# Mutating a minibinder against a RelE/ParE family toxin

The target is a type II toxin-antitoxin system RelE/ParE family toxin from Bacteroidota.

Target sequence: MEVRFRNIYLEKLFQGIEIKKKPLYSEETVIGFKKAIIKIAMADNSVQLRKLKSLHFEALKGNRQGQYSIRVNKKYRLIFTFEQTQIVISEVVMIEELSNHYK

Starting binder sequence: MTKEEKRRKVKIEIMIFALEELAESIDDEEIREKFREIREIFKKAEDSGSEEDYEDAKKEFREVVKEAHNLKKKHIRALRLLLAIIN

This is the structural model for those sequences.
């Protein structure tokens, strides 16, 4: 699937661009985050992504309705949405948040 | 260890992981073998801790990406993300 970032901090974190602020995430969490993004990119569609049982794919509820998550590690989940564009035939995954609120 | 050395180690770990995932997913044996060879070059850089070995590994990876043809879109997307990581 095509991967894009709504969250500029996470985009910079993925690329390894220096962020002059205090680190928000441990090295372990950053590694897991990057691996999760690569797994999303290599998935053909959301159906294939859901079949990866180790990712613990979830549709979120309440204030996060319309958002989805996969597991990064014990503490963190990657929060994203699916978007449609007329230019891209495949589903587009928009990366929203790296969150420990659902631990 | 310096911040740059730590960042390099993280990048190498991601590259080894991703090249293994790519090799498992690619049907073409020649391309699969090339990615496994690049993975071993990154493993050498991991073991040595050498900036020179890491720069050699990046060079070899970029060469394989330039020459690779007939890849599936998902593999091309993954390779573009990896190129962004090793910049």
């Amino acid at each position: 699937m095509e991967v894009r970032f709504r969250n500029i901090y996470l985009e910079k974190l993925f690329q390894g661009i220096e962020i002059k602020k205090k680190p928000l995430y441990s090295e372990e969490t950053v590694i897991g985050f990057k691996k999760a993004i690569i797994k999303i990119a290599m998935a053909d569609n959301s159906v294939q992504l859901r079949k990866l049982k180790s990712l613990h794919f979830e549709a979120l509820k309440g204030n996060r309705q319309g958002q989805y998550s996969i597991r990064v590690n014990k503490k963190y989940r990657l929060i994203f949405t699916f978007e449609q564009t007329q230019i891209v035939i495949s589903e587009v995954v928009m990366i929203e948040e790296l969150s420990n609120h659902y631990k | 260890m310096t911040k740059e050395e730590k960042r390099r180690k993280v990048k190498i770990e991601i590259m080894i992981f991703a090249l293994e995932e790519l090799a498992e997913s690619i049907d073409d044996e020649e391309i699969r073998e090339k990615f496994r060879e690049i993975r071993e070059i990154f493993k050498k850089a991991e073991d040595s801790g050498s900036e020179e070995d890491y720069e050699d590994a990046k060079k070899e990876f970029r060469e394989v990406v330039k020459e690779a043809h007939n890849l599936k879109k998902k593999h091309i997307r993954a390779l573009r993300l990896l190129l962004a990581i090793i910049n």

All structures and binding effects described here are computed predictions, not laboratory measurements.

## The contact faces of helices 1 and 4

Do E13M and H75W together strengthen binding to the target?

Prediction: No, binding gets much weaker than in the starting design, which remains the reference. In binder helix 1, Glu13 lies against target Ile31 and forms a salt bridge with target Lys35. Uncharged methionine keeps only the Ile31 contact. In helix 4, Trp75 rests on target Met42, which His75 only grazes, but binder Lys74 loses Met42 and binder Arg77 loses its hydrogen bond to the target's Ala41 backbone. Either mutation could be responsible.

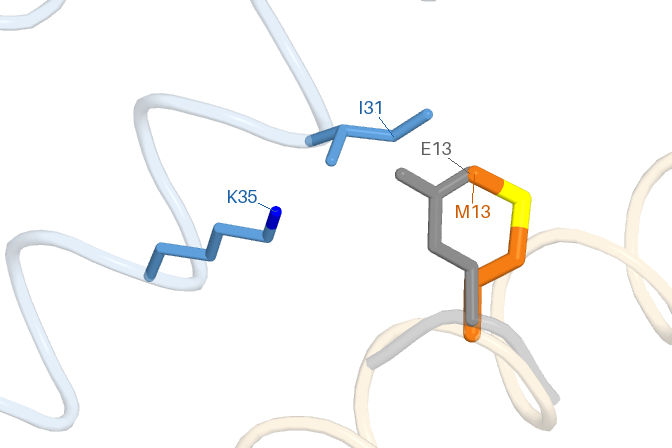
E13M beside target Ile31 and Lys35, with the old side chain gray, the new one orange and target residues blue. Here and below, any dashes link polar atoms that lie close in one sampled model; the description keeps to bonds found in a majority of the models.

Does the design with F17H and E21L bind more tightly than the reference?

Prediction: No; binding is far weaker. In the reference, Phe17 on helix 1 covers target Lys35, Ile38 and Lys39, while binder Glu21 meets target Met42. The mutant cannot be placed reliably on the target, so its contacts are unknown. A smaller, more polar ring may suit this patch poorly, but its effect cannot be separated from that of E21L.

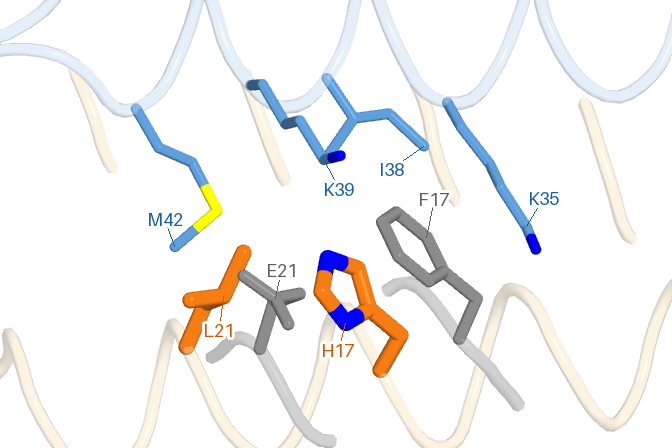
F17H and E21L with target Lys35, Ile38, Lys39 and Met42.

True or false: R7W strengthens binding to the target?

Prediction: False; binding gets weaker, and Arg7 stays. Neither arginine nor tryptophan makes a consistent target contact from this helix 1 position, so the contacts do not explain the loss.

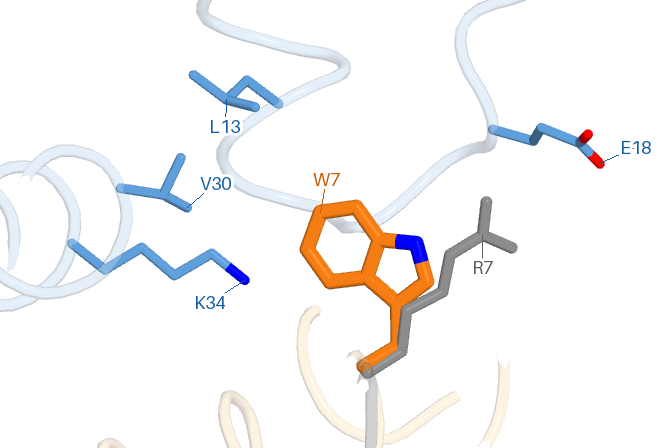
R7W with target Leu13, Glu18, Val30 and Lys34.

Do K74W and L81Y weaken or strengthen binding?

Prediction: They weaken it greatly. Both sit in binder helix 4. Trp74 touches target Met42 and Asp44 as lysine does, but cannot form the salt bridge to Asp44. Tyr81 keeps leucine's contact with target Phe14, reaches Ala41 and hydrogen bonds to the Val3 backbone. Meanwhile, binder Arg77 loses its bonds to the backbone of target Met1 and Ala41, and binder Ile14 loses target Lys35. Lost charge pairing and crowding by the rings are both plausible causes.

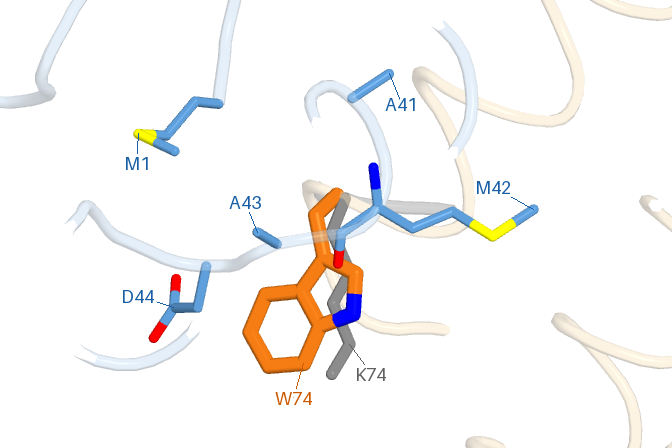
K74W with target Met1, Ala41, Met42, Ala43 and Asp44.

If R77H is made, is the result a stronger or weaker binder?

Prediction: Stronger, and this design becomes the reference. Arg77, on helix 4, lies along target Met1 and Glu2 and hydrogen bonds to the backbone of Met1 and Ala41. Histidine instead sits against target Glu2 and Val3, bonding to the Val3 backbone. Around target Met42, binder Lys74 gains a backbone hydrogen bond and His75 moves into contact, while binder Glu21 slips away. A shorter side chain may let the helix settle more comfortably.

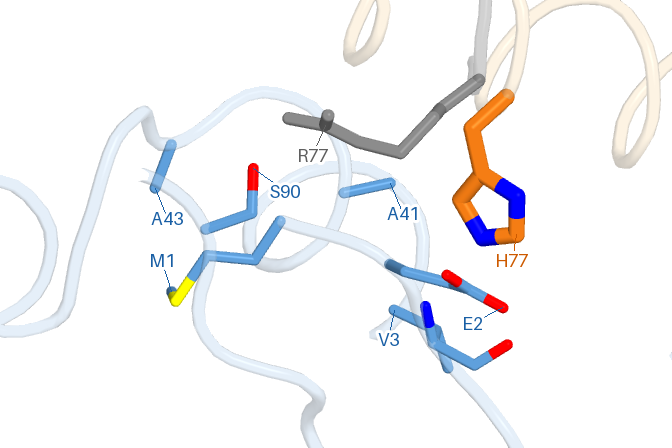
R77H with target Met1, Glu2, Val3, Ala41, Ala43 and Ser90.

In which direction do A18K and K74E push binding?

Prediction: Sharply downward. The reference tucks the small Ala18 of helix 1 against target Ile38, while its Lys74 pairs with target Asp44 and bonds to the Met42 backbone. No dependable bound structure emerges for the mutant. Glutamate might repel Asp44, and lysine might be too long and polar beside Ile38, but neither idea is tested alone.

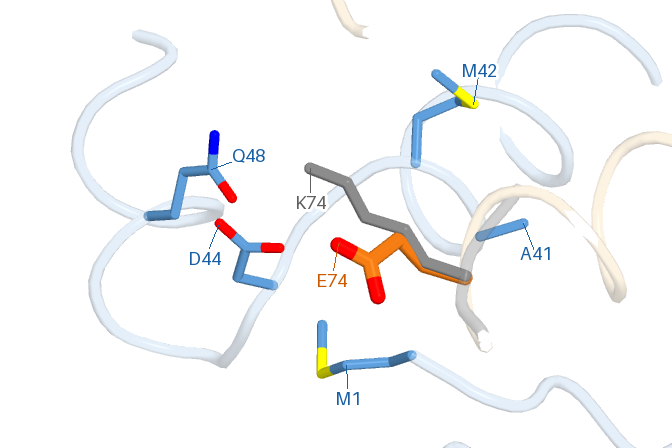
K74E, overlaid on the reference pose, with target Met1, Ala41, Met42, Asp44 and Gln48.

Does H77N strengthen binding to the target?

Prediction: No, binding stays about the same, and His77 is kept. Asparagine still touches target Glu2 but gives up both the packing and the hydrogen bond at target Val3. Binder Lys74 also loses its bond to the target's Met42 backbone. This suggests that neither hydrogen bond is essential to the advantage over arginine.

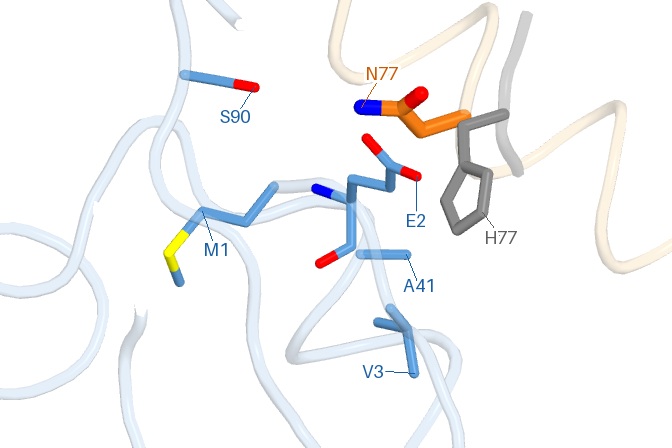
H77N with target Met1, Glu2, Val3, Ala41 and Ser90.

Does the design with F17L and E21P bind more tightly than the reference?

Prediction: No; binding is much weaker. Leucine replaces the binder ring that spans target Lys35, Ile38 and Lys39, and proline replaces a glutamate that now only brushes target Met42. The mutant's placement is too uncertain to show new contacts. Proline lacks the backbone NH used in helical hydrogen bonding and may distort helix 1, although losing the ring could also matter.

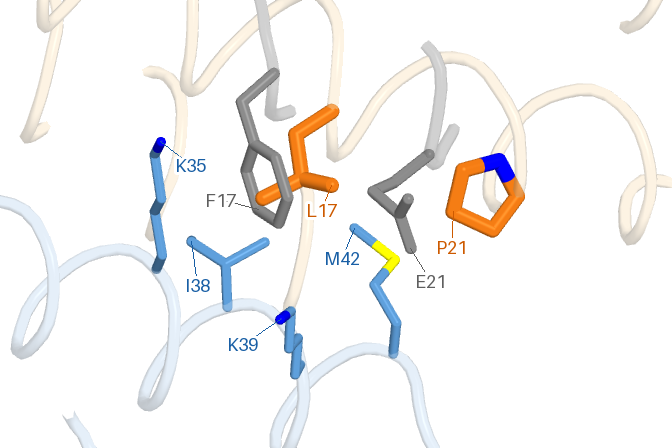
F17L and E21P with target Lys35, Ile38, Lys39 and Met42.

True or false: E21Y with L81Y strengthens binding?

Prediction: False; binding gets far weaker. Binder Tyr21 leans on target Lys39 and Met42, where glutamate makes little contact. Binder Tyr81 keeps target Phe14, adds Val3 and Ala41, and bonds to the Val3 backbone. However, binder His77 loses its own bond to Val3, as Lys74 does to Met42. Both designs containing Tyr81 fare badly, hinting that it fits poorly despite its added contacts, though neither isolates it.

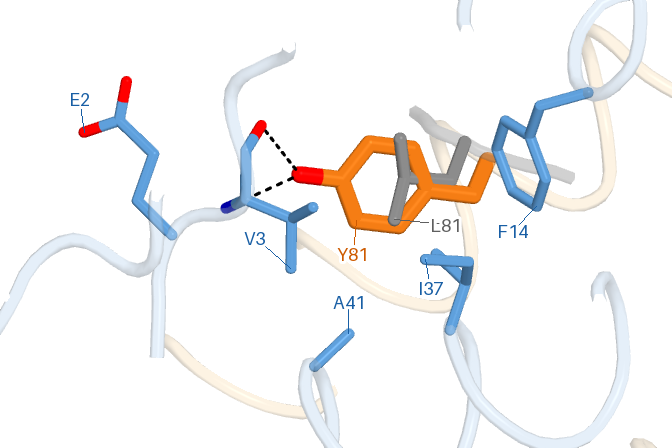
L81Y with target Glu2, Val3, Phe14, Ile37 and Ala41.

Does A84Q weaken or strengthen binding?

Prediction: Neither; binding is steady, and Ala84 remains. This alanine, near the end of helix 4, only skims target Gln15, and glutamine does no more than skim target Phe14 and Gln15. The position appears to lie at the rim, with room for a longer polar group but little reward.

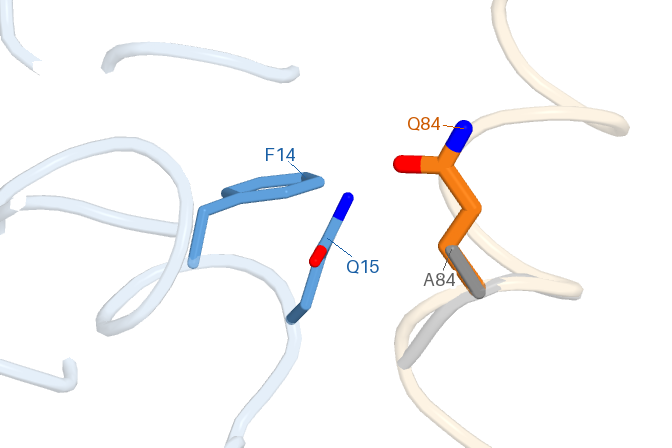
A84Q with target Phe14 and Gln15.

If F17Y and H77I are made, is the result a stronger or weaker binder?

Prediction: Neither; it is comparable, and the reference stands. Binder Tyr17 keeps target Lys35 but loses Ile38 and Lys39. Ile77 keeps target Glu2 and trades Val3 for Met1 and Ala41. Binder Arg80 gains a salt bridge to Glu2. At target Met42, binder Glu21 returns while the His75 contact and Lys74 hydrogen bond disappear. These gains and losses may cancel.

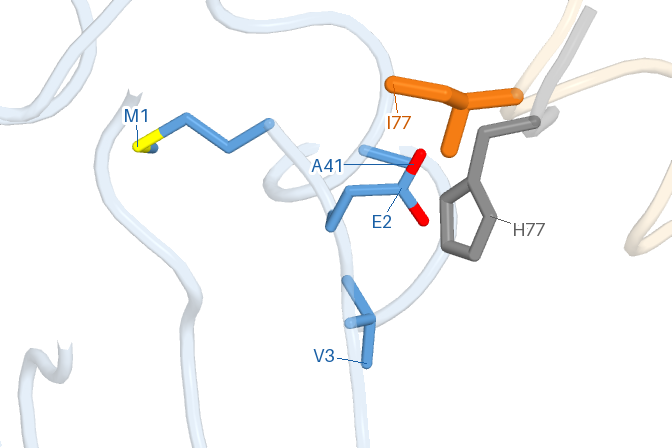
H77I with target Met1, Glu2, Val3 and Ala41.

## Helix 1 around target Ile31 and Lys35

In which direction does I14Y push binding?

Prediction: Steeply downward. Binder Ile14 nestles among target Ile31, Lys34 and Lys35. Tyrosine holds only Lys34, adding a hydrogen bond to its backbone. Nearby, binder Val10 loses target Glu27, and binder Glu13 loses both Ile31 and its salt bridge to Lys35. The ring seems too bulky for this closely fitted spot and may lever its neighbors away.

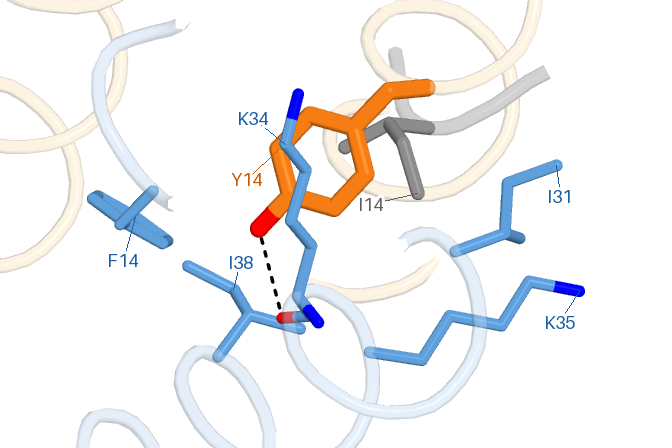
I14Y with target Phe14, Ile31, Lys34, Lys35 and Ile38.

Do E13I and F17E together strengthen binding?

Prediction: No, binding gets weaker. Binder Ile13 gives up target Ile31 and the salt bridge to Lys35. Glu17 takes over that bridge but lacks phenylalanine's contacts with target Ile38 and Lys39. Binder Glu21 pairs with Lys39 and regains Met42, and His77 reaches target Met1. Against this, binder Ile14 and Ala18 lose Ile31 and Ile38 respectively, and Lys74 loses its bond to the Met42 backbone. New charge pairs apparently do not make up for the lost nonpolar packing.

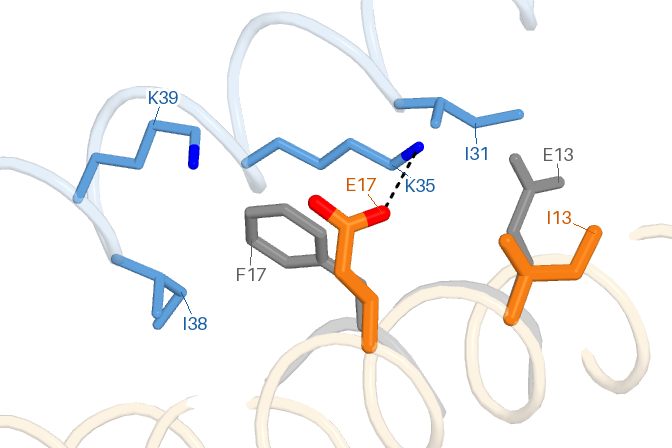
F17E and E13I with target Ile31, Lys35, Ile38 and Lys39.

Does the I14V design bind more tightly than the reference?

Prediction: Yes, it binds more tightly, and I14V joins R77H in the reference. Valine keeps isoleucine's contacts with target Ile31 and Lys34 and drops Lys35. No new contact accounts for the gain. Valine is also branched next to the backbone but is one carbon smaller, so it may fit between the helices with less strain.

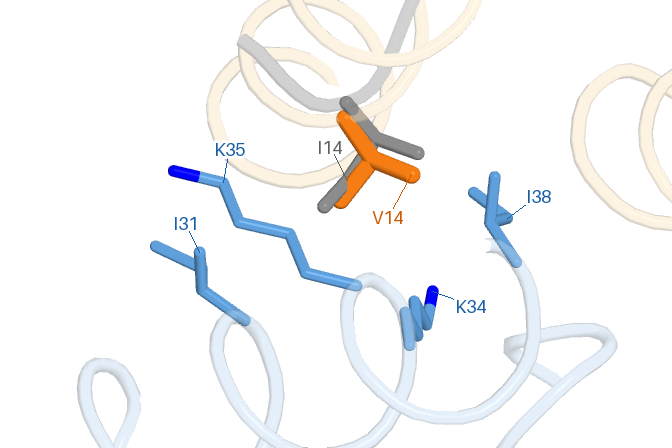
I14V with target Ile31, Lys34, Lys35 and Ile38.

True or false: V10I strengthens binding?

Prediction: False; binding is essentially unchanged, so Val10 stays. One turn from binder position 14, this valine touches target Glu27 and Ile31. Isoleucine keeps both and extends to target Val30 and Lys34. Either branched side chain seems adequate here, and touching more residues brings no evident benefit.

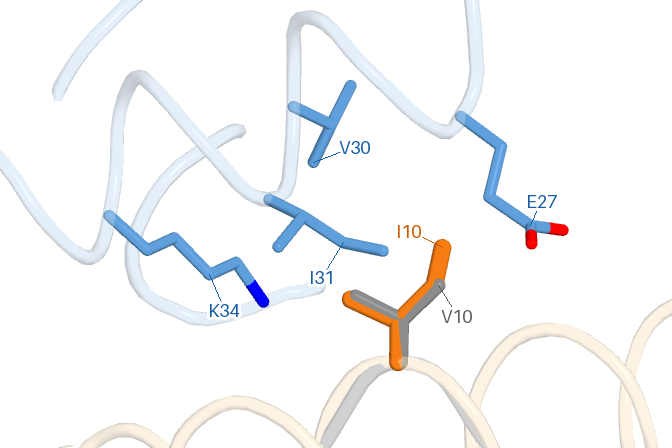
V10I with target Glu27, Val30, Ile31 and Lys34.

Does V14M weaken or strengthen binding?

Prediction: It weakens binding greatly. Methionine keeps valine's contact with target Lys34 but exchanges Ile31 for Lys35. Binder Ala18 and Leu82 both lose target Ile38. The longer, flexible chain may disturb the surrounding fit, which suggests that shape matters here as well as hydrophobicity.

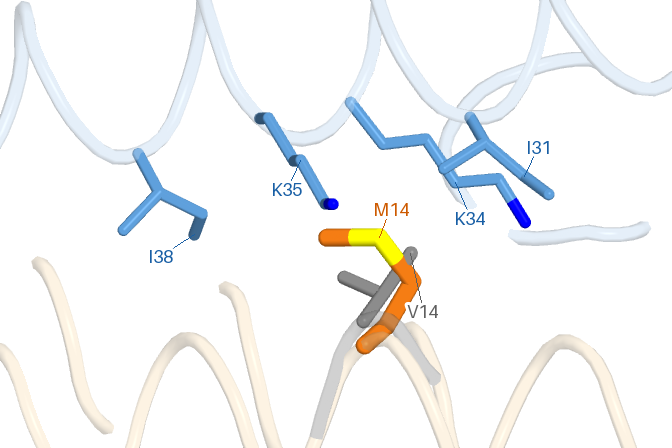
V14M with target Ile31, Lys34, Lys35 and Ile38.

## The target's lysine-rich helix and N-terminal edge

If F17W and I85L are made, is the result a stronger or weaker binder?

Prediction: Stronger, and both mutations enter the reference. Binder Trp17 covers target Lys35, Ile38 and Lys39, as phenylalanine does. On helix 4, Leu85 keeps target Phe14 and adds Lys34. Binder Arg7 and Lys11 now reach target Gly16, with Lys11 bonding to the Gln15 backbone. In exchange, binder Glu13 loses its Lys35 salt bridge, Ala18 its Ile38 contact and Lys74 its Met42 backbone bond. The broader ring, the reshaped side chain at 85, or both may improve the fit.

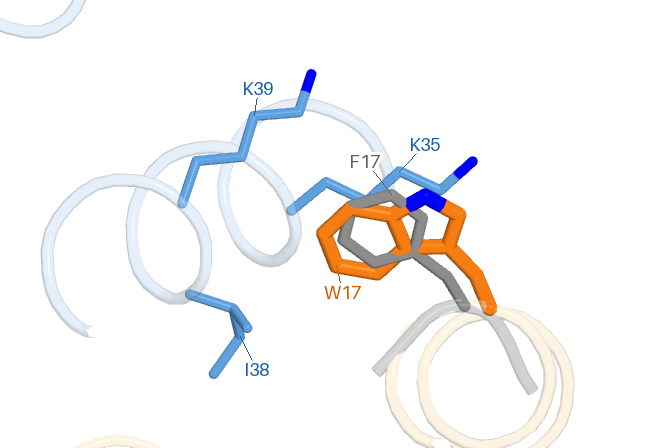
F17W with target Lys35, Ile38 and Lys39.

In which direction does H77I alone push binding?

Prediction: Nowhere; it stays about level, and His77 is retained. In this reference, histidine touches target Met1 and Glu2. Isoleucine adds target Ala41, while binder Lys73 hydrogen bonds to target Ser90 and binder Arg80 forms a salt bridge with Glu2. Together with the asparagine result, this suggests that position 77 accepts varied chemistry in a side chain shorter than arginine.

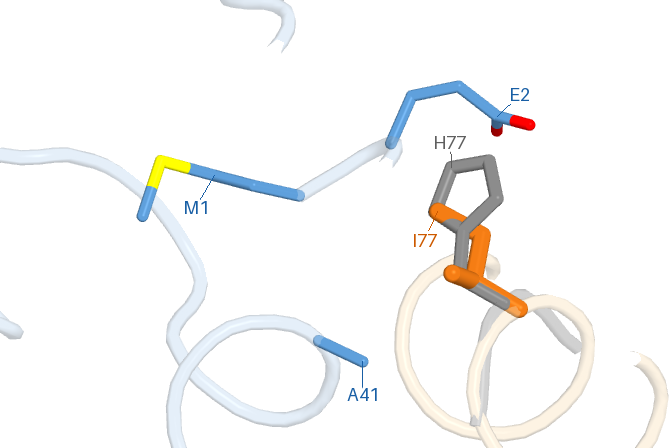
H77I with target Met1, Glu2 and Ala41.

Does V14Y strengthen binding to the target?

Prediction: No, binding gets weaker. Tyrosine lies against target Lys34 and Lys35 and bonds to the Lys34 backbone, but gives up valine's contact with Ile31. Binder Val10 loses target Glu27 and Ile31, and binder Arg7 loses target Gly16. Again, bulk at position 14 appears to displace the preceding turns of helix 1.

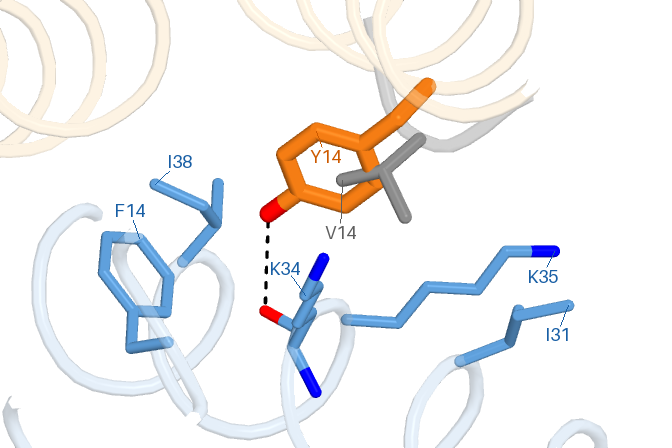
V14Y with target Phe14, Ile31, Lys34, Lys35 and Ile38.

## The whole interface

The best design carries I14V, F17W, R77H and I85L, and is predicted to bind far more strongly than the starting design.

Final binder sequence: MTKEEKRRKVKIEVMIWALEELAESIDDEEIREKFREIREIFKKAEDSGSEEDYEDAKKEFREVVKEAHNLKKKHIHALRLLLALIN

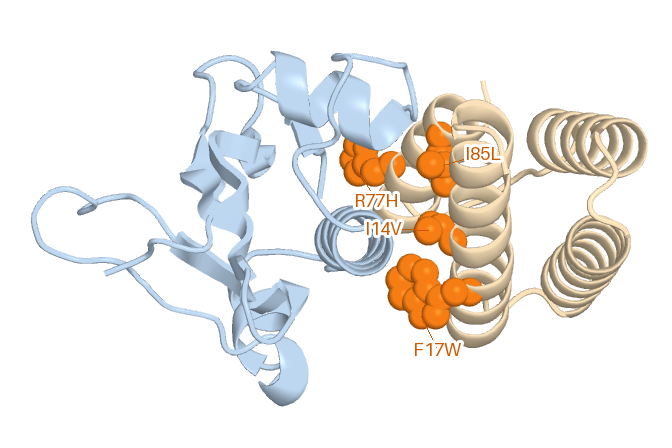
The final complex, with the target pale blue, the binder pale orange and the side chains that differ from the start as orange spheres.

On binder helix 1, the predictions favor compact, branched side chains at positions 10 and 14 against target Ile31 and Lys34, especially valine at 14. Position 17 suits a large aromatic ring across target Lys35, Ile38 and Lys39, probably because the lysines' carbon chains extend the nonpolar surface. Binder Arg7 and Lys11 add hydrogen bonds to the target backbone at Gly16 and Gln15.

On helix 4, the favored design places leucines at 81, 82 and 85 over the target patch around Phe14, Ile37 and Ile38. Binder Leu22 and Ala78 meet target Met42, and Lys74 pairs with target Asp44. Histidine is preferred to arginine at 77, with asparagine and isoleucine doing about as well as histidine.

The predictions argue most directly against tyrosine or methionine at 14 and tryptophan at 7. With less certainty, because these mutations come in pairs, they also disfavor replacing Glu13 or Lys74, putting histidine, leucine or glutamate at 17, and introducing Lys18, Pro21 or Tyr81. Overall, they favor side chains that preserve the close nonpolar fit of both helices over those that gain a hydrogen bond or salt bridge at its expense.